The target was phosphoglycerate mutase from Acetobacteraceae.

Target sequence: MQSFPVLLVRHAPVLLPDGICYGRQDVALRPGWEKIVSGLSVLAKGTVCRVLYSSPARRCREMAQRLAQATGMELRVDQRLSELDFGQWEGLRWQDIERQHLDEWAKDPSGFAPPEGESGLALCHRITDFWHDMYHKGEAACVLSHGGPLRILSALAAGEKPELLAPSIPQGFARLFMVEQTT

Starting minibinder sequence: MKTEAELLREIVEEGFSRTDYGKLFAVYYAQQDLYIIVKPILKGGKVFLEIVIAADDEELERIYEEIARR

The predicted pose of the binder on its target:
């Protein structure tokens, strides 16, 4: 049995006002994110992370590129790490989304999908698939993604079943797990 | 004089060795002029470290108050 570090990172705070729904929509990082990357580079070096996986979203890729340059990690952009596709909800204020749809989503977060969007089950499947590939490799890794994906990854890293309504890691926060790999 | 790797190894070892789960500690990193704030968390019999970077004293105080309430 062997263990390896996994550093999960949610992108830094964004400029968009609170209360706007976004997943696939590109939004800019709030100024000051570079200093967050400086602190993360120290963590990645100290845990001897070799690979950096990033969501393709600009808010993640910008941080990931700077972090990889600072640490020498091999950057791997992986589409599976994208935030939930909110479909027609993208760009709306949460308060403007139809209450009935929000109620359906809350009642069935796994099966409900926003119009032209992605269900929580679909999110869970692609993130679990990513996790199994990364876990099988057993390399010390940094993963830079979003609230939805990291909620699932945090549970998997802790050896628990994912819950789609669990509290999300805050923007700019990281979590360091020592993940056990069975032989 | 400690290297970055040595300093962080001490922070990580401290975080994983603590048993007062949910309590924060912070380390000032002079070379980058920032704070690394660490909260050891026990969940499902396993420990993980929740980590946040603070850019200055004011942000450190705000984050400490915010995280400590959780």
């Amino acid at each position: 049995m062997q263990s390896f570090p996994v550093l999960l990172v949610r992108h830094a705070p964004v400029l968009l006002p609170d209360g706007i729904c976004y997943g696939r929509q590109d939004v800019a990082l709030r100024p000051g994110w570079e200093k967050i990357v400086s602190g993360l580079s120290v963590l990645a070096k100290g845990t001897v992370c070799r690979v950096l996986y990033s969501s393709p979203a600009r808010r993640c890729r910008e941080m990931a590129q700077r972090l990889a340059q600072a640490t020498g990690m091999e950057l791997r952009v992986d589409q599976r790490l994208s935030e939930l596709d909110f479909g027609q909800w993208e760009g709306l204020r949460w308060q403007d989304i139809e209450r009935q749809h929000l109620d359906e989503w809350a009642k069935d977060p796994s099966g409900f999908a926003p119009p032209e969007g992605e269900s929580g089950l679909a999110l869970c499947h692609r993130i679990t698939d990513f996790w199994h590939d990364m876990y099988h490799k057993g390399e010390a890794a940094c993963v830079l993604s979003h609230g939805g994906p990291l909620r699932i990854l945090s549970a998997l890293a802790a050896g628990e079943k994912p819950e789609l309504l669990a509290p999300s890691i805050p923007q700019g926060f990281a979590r360091l797990f020592m993940v056990e790999q069975t032989t | 004089m400690k290297t970055e790797a040595e300093l962080l190894r001490e922070i990580v070892e401290e975080g994983f060795s603590r048993t007062d789960y949910g309590k924060l500690f912070a380390v000032y990193y002079a070379q980058q002029d920032l704070y690394i704030i660490v909260k050891p968390i026990l969940k499902g019999g396993k420990v993980f470290l929740e980590i946040v970077i603070a850019a200055d004293d004011e942000e450190l105080e705000r984050i400490y108050e915010e995280i400590a309430r959780r």

All structures and effects on binding described here were computed, and none was tested by experiment.

## Mutant 1: p.Leu34Val/p.Phe48Tyr

In the starting binder, Leu34 on strand 2 lay against target Lys35, Ser38 and Gly39, while Phe48 on strand 3 rested on target Arg175 and Phe177. The two replacements together were predicted to be harmless, but brought no gain and were not kept. Val34 reached only target Lys35, and Tyr48 retained the partners of the old ring. The site appeared to tolerate both a shorter hydrophobic side chain and an added hydroxyl.

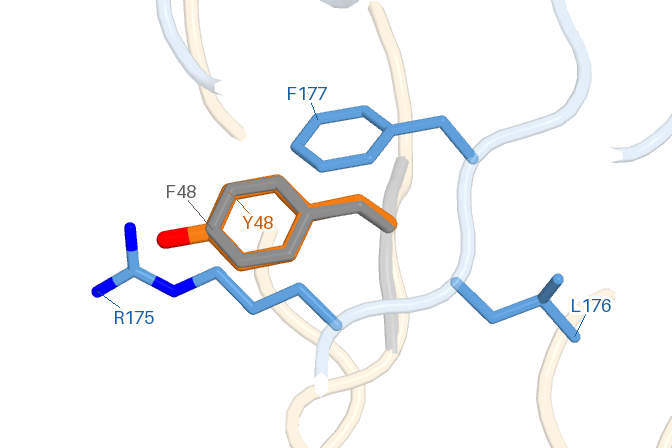
The p.Phe48Tyr replacement beside target Arg175, Leu176 and Phe177, with the old side chain gray, the new one orange and target residues blue. Here and below, any dashes link polar atoms that lie close in one sampled model; the text goes by what most predictions agree on, which may be fewer bonds.

## Mutant 2: p.Ile63Leu

Ile63, on binder helix 2, had no consistent contact with the target. The leucine mutant ranked higher and became the best design so far. Leu63 only grazed target Phe173, but contacts appeared elsewhere: binder Ile36 with target Leu43, binder Ile53 with target Leu40, and binder Arg70 with target Pro170. Binder Glu4 lost its salt bridge to target Lys45. Moving the side chain's branch point may have let the helix and sheet settle better against the target.

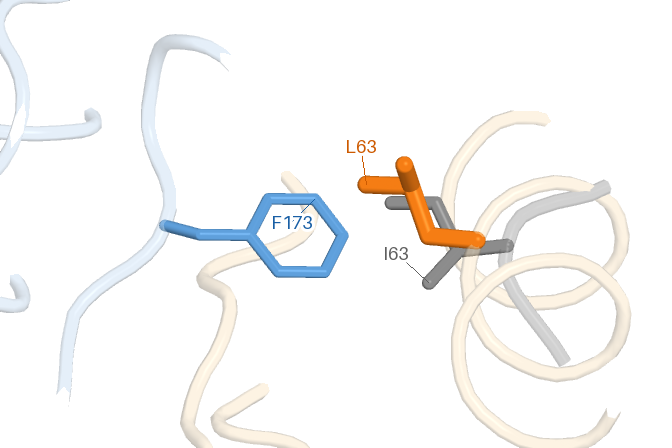
The p.Ile63Leu replacement near target Phe173.

## Mutant 3: p.Gln32Leu/p.Leu34Gln

In the best design so far, loop residue Gln32 touched target Val42, and Leu34 covered target Lys35, Ser38 and Gly39. The modelled interface deteriorated sharply, and both replacements were dropped. Leu32 still met Val42, while Gln34 hydrogen-bonded to the backbone of Lys35 but left Ser38 and Gly39. Binder Asp33 lost its backbone hydrogen bond to target Lys35, and binder Ile53 lost target Ile36. A polar amide may have suited this helix face less well than leucine or valine, although neither replacement was tested alone.

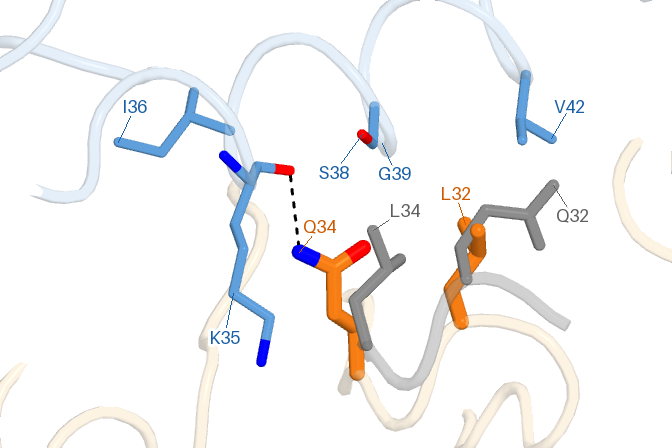
The p.Gln32Leu/p.Leu34Gln replacements with target Lys35, Ser38, Gly39 and Val42.

## Mutant 4: p.Lys43Arg

Lys43, on binder strand 2, formed a salt bridge with target Glu160. Arginine left predicted binding essentially unchanged, so lysine stayed. Arg43 preserved the bridge but also brought its positive charge near target Arg175, which may have offset any advantage of its broader charged group.

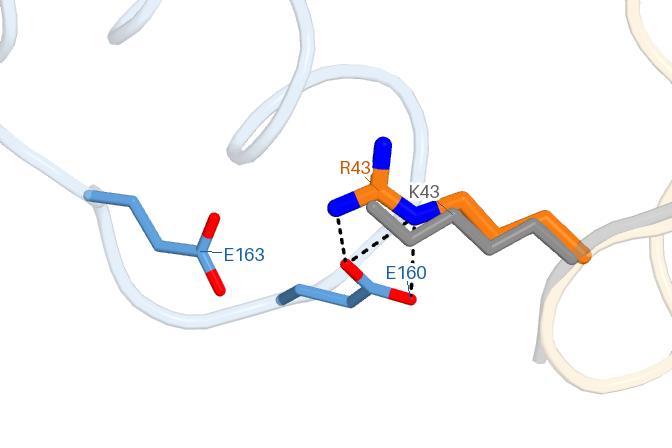
The p.Lys43Arg replacement alongside target Glu160 and Glu163.

## Mutant 5: p.Glu50Arg/p.Ile53Met

Both positions lay on binder strand 3. Glu50 touched target Phe173 and formed a salt bridge with target Arg175, while Ile53 nestled against target Ile36, Gly39 and Leu40. The pair was predicted to weaken binding greatly and was discarded. This mutant could not be placed reliably on the target, so its contacts were unknown. Reversing the charge facing Arg175 plausibly caused repulsion, and flexible methionine may have fitted less well than branched isoleucine, but their effects could not be separated.

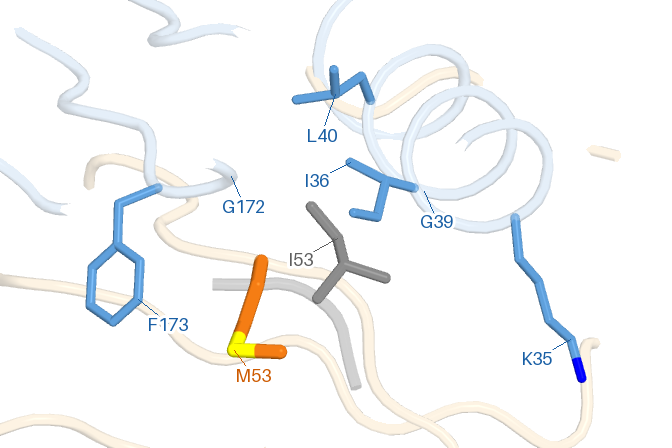
The p.Ile53Met replacement, with the mutant laid onto the earlier design's pose, near target Ile36, Gly39 and Leu40.

## Mutant 6: p.Ala55Gly/p.Arg70Gln

Binder loop residue Ala55 touched target Lys35 and made a backbone hydrogen bond to it. Arg70, at the binder's end, lay on target Pro170, near the like charge of target Arg175. This mutant ranked far lower and was set aside. Gly55 only skimmed Lys35, Gln70 made faint contact with target Pro170 and Phe173, and binder Phe16 came away from target Leu176 and Met178. A looser loop or reduced terminal packing might have outweighed the relief of charge repulsion, but neither replacement could be singled out.

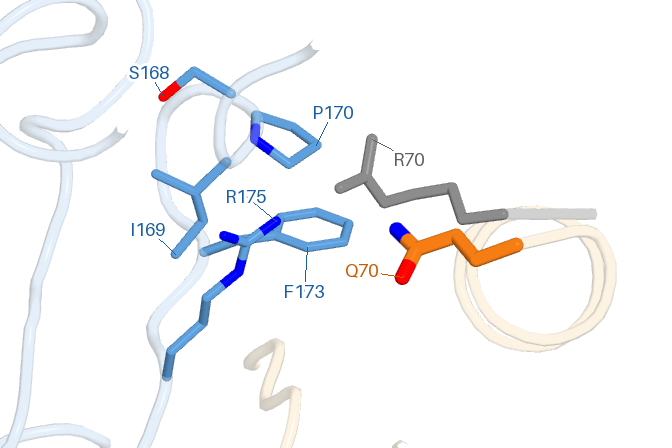
The p.Arg70Gln replacement with target Pro170, Phe173 and Arg175.

## Mutant 7: p.Tyr29Phe

Tyr29, on binder strand 1, leaned against target Val42. Removing its hydroxyl was predicted to be neutral, and tyrosine was retained. Phe29 made the same contact, suggesting that the ring was sufficient for this nonpolar partner.

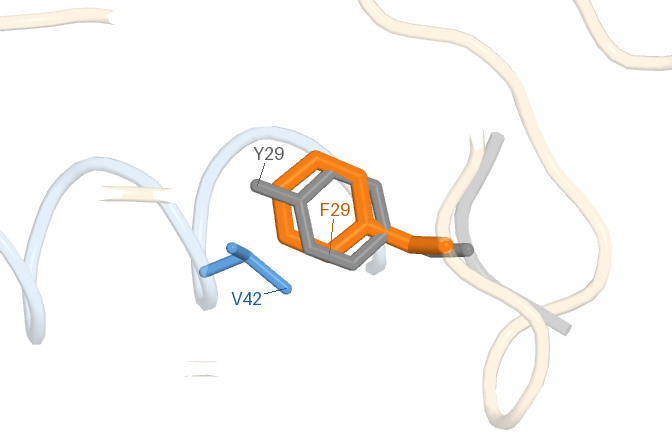
The p.Tyr29Phe replacement next to target Val42.

## Mutant 8: p.Phe16Asp

Phe16, on binder helix 1, lay across target Leu176, Phe177 and Met178. Aspartate was predicted to be harmful and was not carried forward. Asp16 found no lasting partner, binder Val12 lost target Leu176, and binder Lys43 lost its packing against target Glu160. Binder Met1 now reached target Gln2 and Ser3, and binder Glu4 reached target Met178, suggesting that the helix had shifted. A small, charged side chain was probably a poor substitute for a ring on this hydrophobic strand.

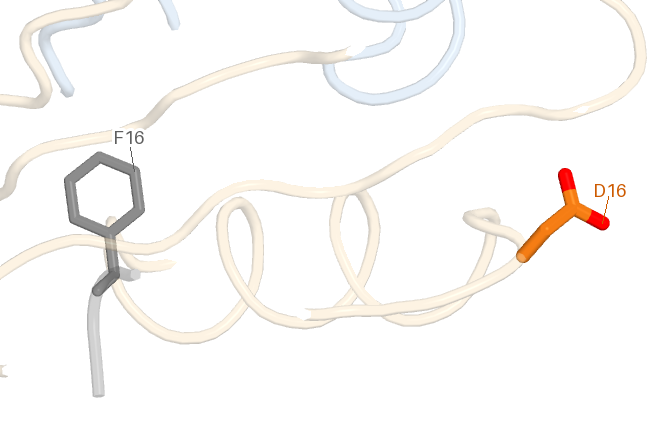
The p.Phe16Asp replacement, with the old binder laid onto the new pose.

## Mutant 9: p.Leu24Pro/p.Lys46Val

Leu24 sat in a binder loop without a stable target contact, and Lys46 on strand 3 only brushed target Ala158 and Glu180. Together the replacements were predicted to strengthen binding, and both joined p.Ile63Leu in the best design so far. Val46 settled against Ala158, while Pro24 remained off the interface. Binder Ile11 gained packing with target Leu43, and binder Glu50 with target Arg175, although some contacts to target Lys35 and Leu176 were lost. Valine may have matched the small nonpolar alanine, and proline may have stiffened the loop; the gain could be assigned only to the pair.

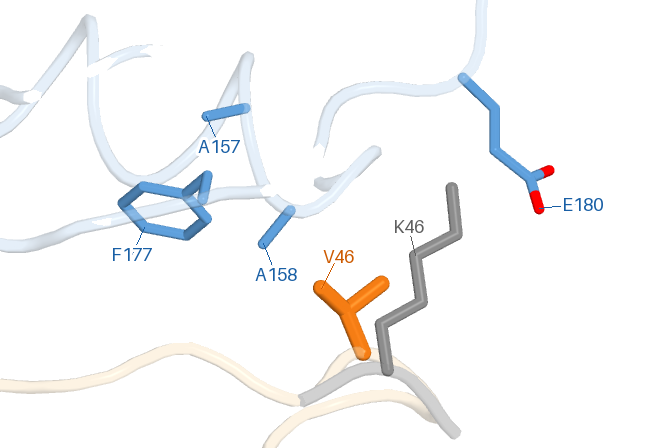
The p.Lys46Val replacement among target Ala157, Ala158, Phe177 and Glu180.

## Mutant 10: p.Ile51Leu

Ile51, on binder strand 3, contacted target Leu43 and Ala174 and shared a backbone hydrogen bond with the latter. The leucine mutant ranked about level and was not adopted. Leu51 kept these interactions and also reached target Arg175, while binder Ile36 took over from binder Ile11 against target Leu43. With strand pairing intact, the two isomers seemed to fill the space comparably.

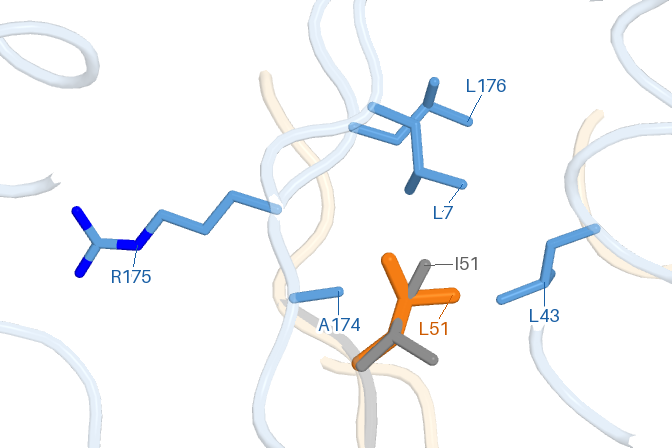
The p.Ile51Leu replacement with target Leu43, Ala174 and Arg175.

## Mutant 11: p.Ala55Arg

Binder Ala55 made a backbone hydrogen bond to target Lys35. With arginine the modelled interface neither improved nor deteriorated appreciably, and alanine stayed. Arg55 kept that bond, added one to the backbone of target Gly32, and lay along target Gly32, Lys35 and Ile36. The cost of ordering a long, well-hydrated side chain may have cancelled the added contacts.

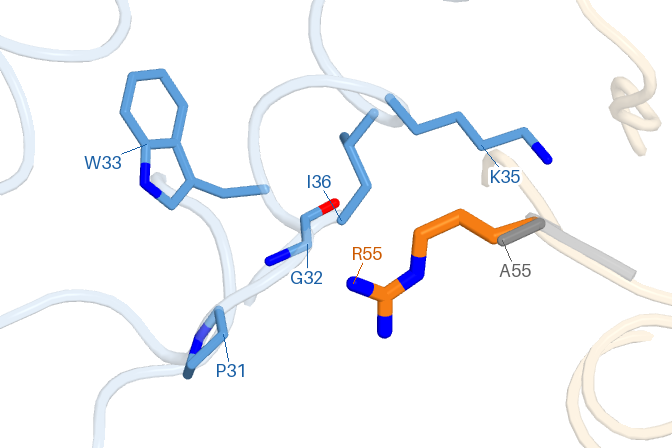
The p.Ala55Arg replacement beside target Gly32, Lys35 and Ile36.

## Mutant 12: p.Gln32Met/p.Phe48Tyr

Binder Gln32 now touched target Ser38, and binder Phe48 still rested on target Arg175 and Phe177. Predicted binding held steady, and neither replacement was kept. Met32 spanned target Ser38 and Val42, Tyr48 again preserved the ring's contacts, and binder Val12 regained target Leu176. Tolerance of a hydrophobic residue at position 32 hinted, without proving, that Gln34 had been the greater problem in mutant 3.

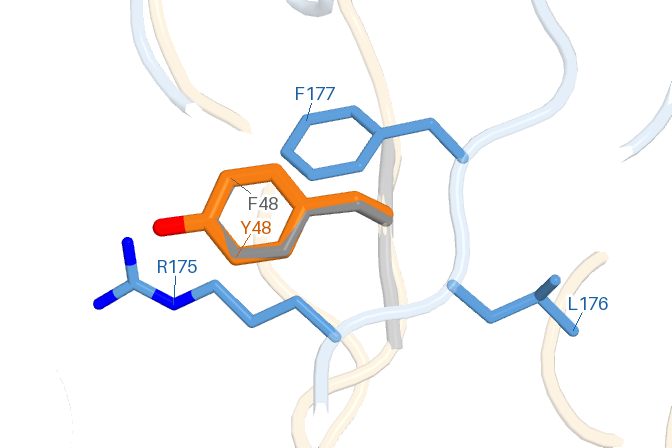
The p.Phe48Tyr replacement near target Arg175, Leu176 and Phe177.

## Mutant 13: p.Ala55Gln

Binder Ala55, with its backbone hydrogen bond to target Lys35, was next exchanged for glutamine. The ranking hardly moved, leaving the best design so far in place. Gln55 touched target Gly32 and Lys35 and hydrogen-bonded to the Gly32 backbone, but the original bond was absent. That bond therefore seemed replaceable, and its loss alone was an unlikely explanation for mutant 6.

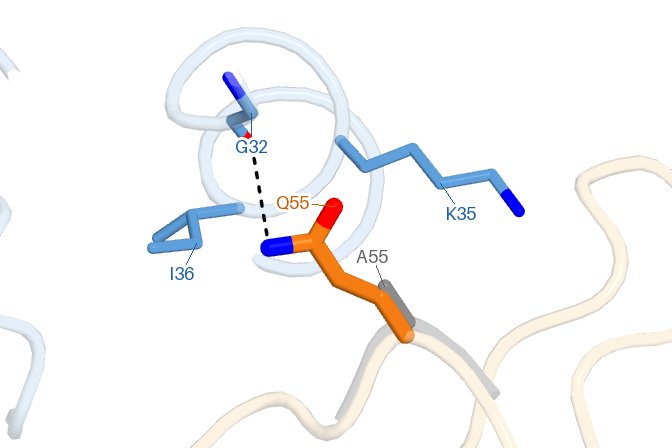
The p.Ala55Gln replacement with target Gly32, Lys35 and Ile36.

## Mutant 14: p.Leu8Gly

Leu8, on binder helix 1, sat against target Gly46. Removing its side chain was predicted to boost binding, and this mutant became the best design so far. Gly8 made only glancing contact with target Val42 and Gly46. However, binder Glu4 gained a hydrogen bond to target Ser41 and contact with Val42, and binder Ala5 met target Lys45. Glycine usually destabilizes a helix, but here the loss of bulk probably let the binder and target helices approach more closely.

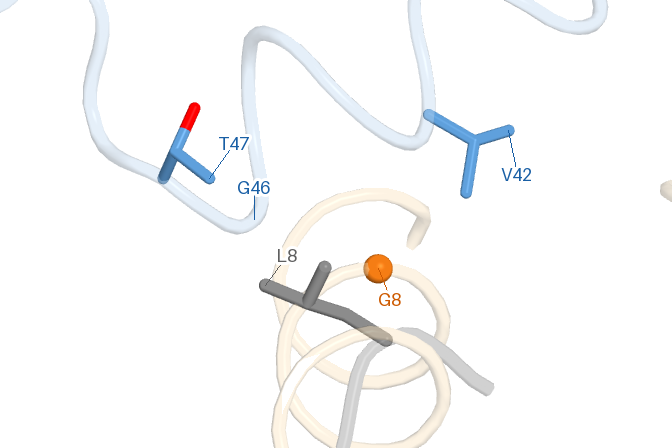
The p.Leu8Gly replacement opposite target Val42, Gly46 and Thr47.

## Mutant 15: p.Glu66Lys

Glu66, on binder helix 2, lay against target Phe173. The charge reversal was predicted to be harmless, though of no benefit, and was not retained. Lys66 kept Phe173 and also reached target Pro170. The contact likely relied on the side chain's methylene groups, with little preference for charge.

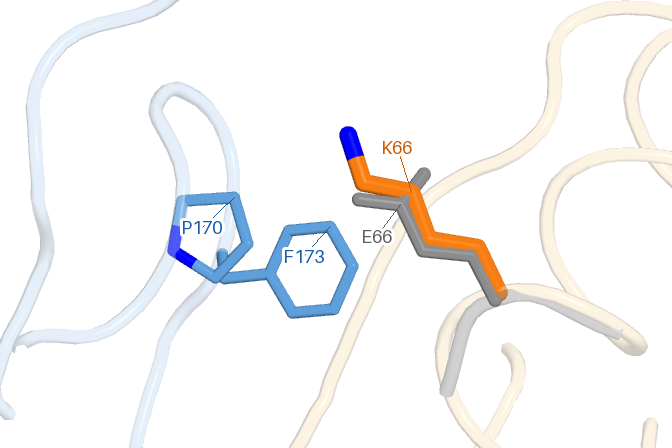
The p.Glu66Lys replacement beside target Pro170 and Phe173.

## Mutant 16: p.Ile51Val

Binder Ile51 still met target Leu43 and paired with target Ala174. Shortening it to valine made no clear difference to predicted binding, so isoleucine remained. Val51 preserved the packing and the backbone hydrogen bond, and binder Ile36 gained target Gly39. Taken with the leucine result, this suggested that the exact shape of the aliphatic side chain mattered little.

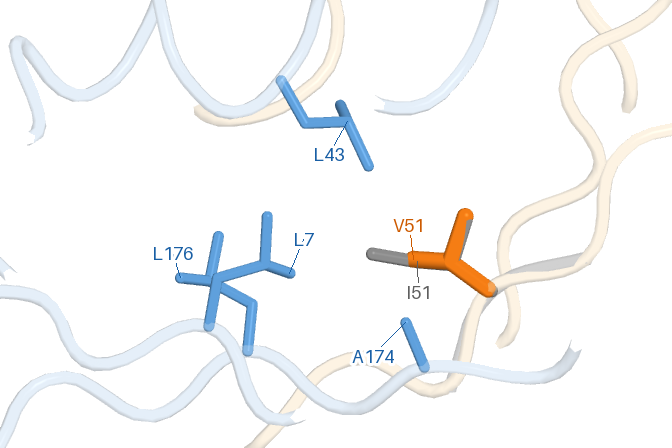
The p.Ile51Val replacement among target Leu7, Leu43, Ala174 and Leu176.

## Mutant 17: p.Glu66Thr

Binder Glu66, resting on target Phe173, was replaced with threonine. This mutant ranked alongside the best design so far and was not taken forward. The shorter Thr66 scarcely reached the ring, implying that this peripheral contact contributed little.

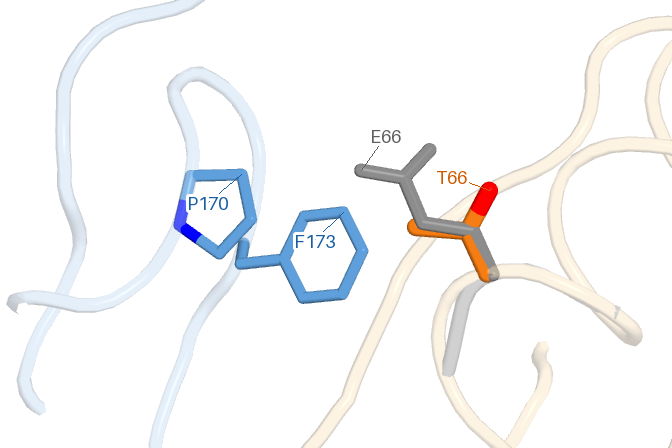
The p.Glu66Thr replacement near target Pro170 and Phe173.

## Mutant 18: p.Glu4Thr

Glu4, on binder helix 1, hydrogen-bonded to target Ser41, touched target Val42 and Lys45, and formed a salt bridge with that lysine. Threonine was predicted neither to strengthen nor to weaken binding, and glutamate stayed. Thr4 kept the packing but lost the polar interactions, while binder Ile53 gained target Leu40. Those polar bonds may have been worth little because water competed for the same groups.

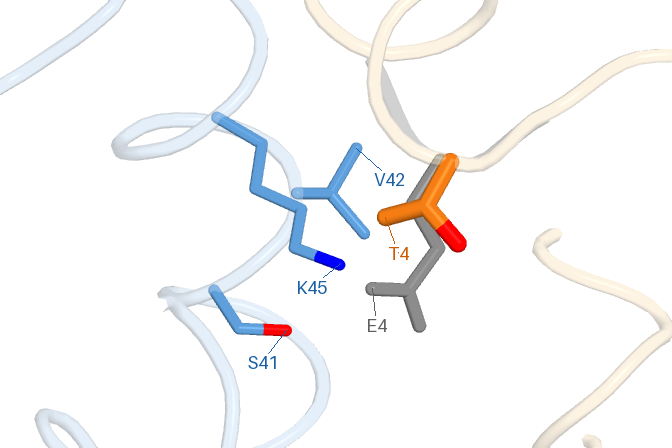
The p.Glu4Thr replacement with target Ser41, Val42 and Lys45.

## The overall best design

Mutant 14, carrying p.Leu8Gly/p.Leu24Pro/p.Lys46Val/p.Ile63Leu, was the best overall. It ranked far higher than the start, and its interface was predicted with confidence.

Final sequence: MKTEAELGREIVEEGFSRTDYGKPFAVYYAQQDLYIIVKPILKGGVVFLEIVIAADDEELERLYEEIARR

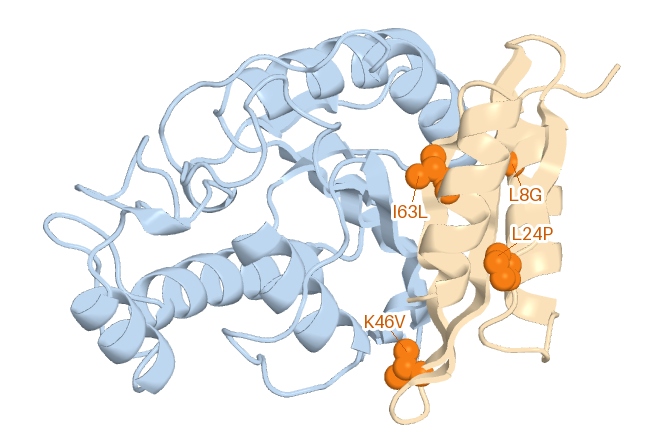
The whole final complex, with the target pale blue, the binder pale orange and the side chains that differ from the start as orange spheres.

## What the predictions favored

The modelled interface centered on binder strand 3, where Leu49 and Ile51 paired through their backbones with target Leu176 and Ala174. Isoleucine, leucine and valine all served at position 51, and either phenylalanine or tyrosine at 48 covered target Arg175 and Phe177. The predictions favored keeping acidic Glu50 opposite target Arg175 and branched Ile53 against target Ile36 and Gly39, although these were changed only together. Likewise, nonpolar Val46 beside target Ala158 was favored jointly with Pro24 in the binder loop.

On binder helix 1, the predictions favored a large hydrophobic residue at 16, over target Leu176 and Met178, but glycine over leucine at 8, opposite target Gly46. The target helix bearing Lys35 and Val42 was suited by an aromatic ring at binder position 29 and leucine or valine at 34. On helix 2, leucine was preferred to isoleucine at 63, apparently for its effect on the surrounding fit, while binder Val52 and Ile67 covered target Phe173.

The clearest replacement to avoid was aspartate at 16. The predictions also strongly disfavored the binder pairs Leu32 with Gln34, Arg50 with Met53, and Gly55 with Gln70. By contrast, the replacements tried at positions 4, 43 and 66, and longer polar side chains at 55, left predicted binding about the same. Hydrophobic fit around the paired strand appeared to matter more than extra polar contacts at the rim.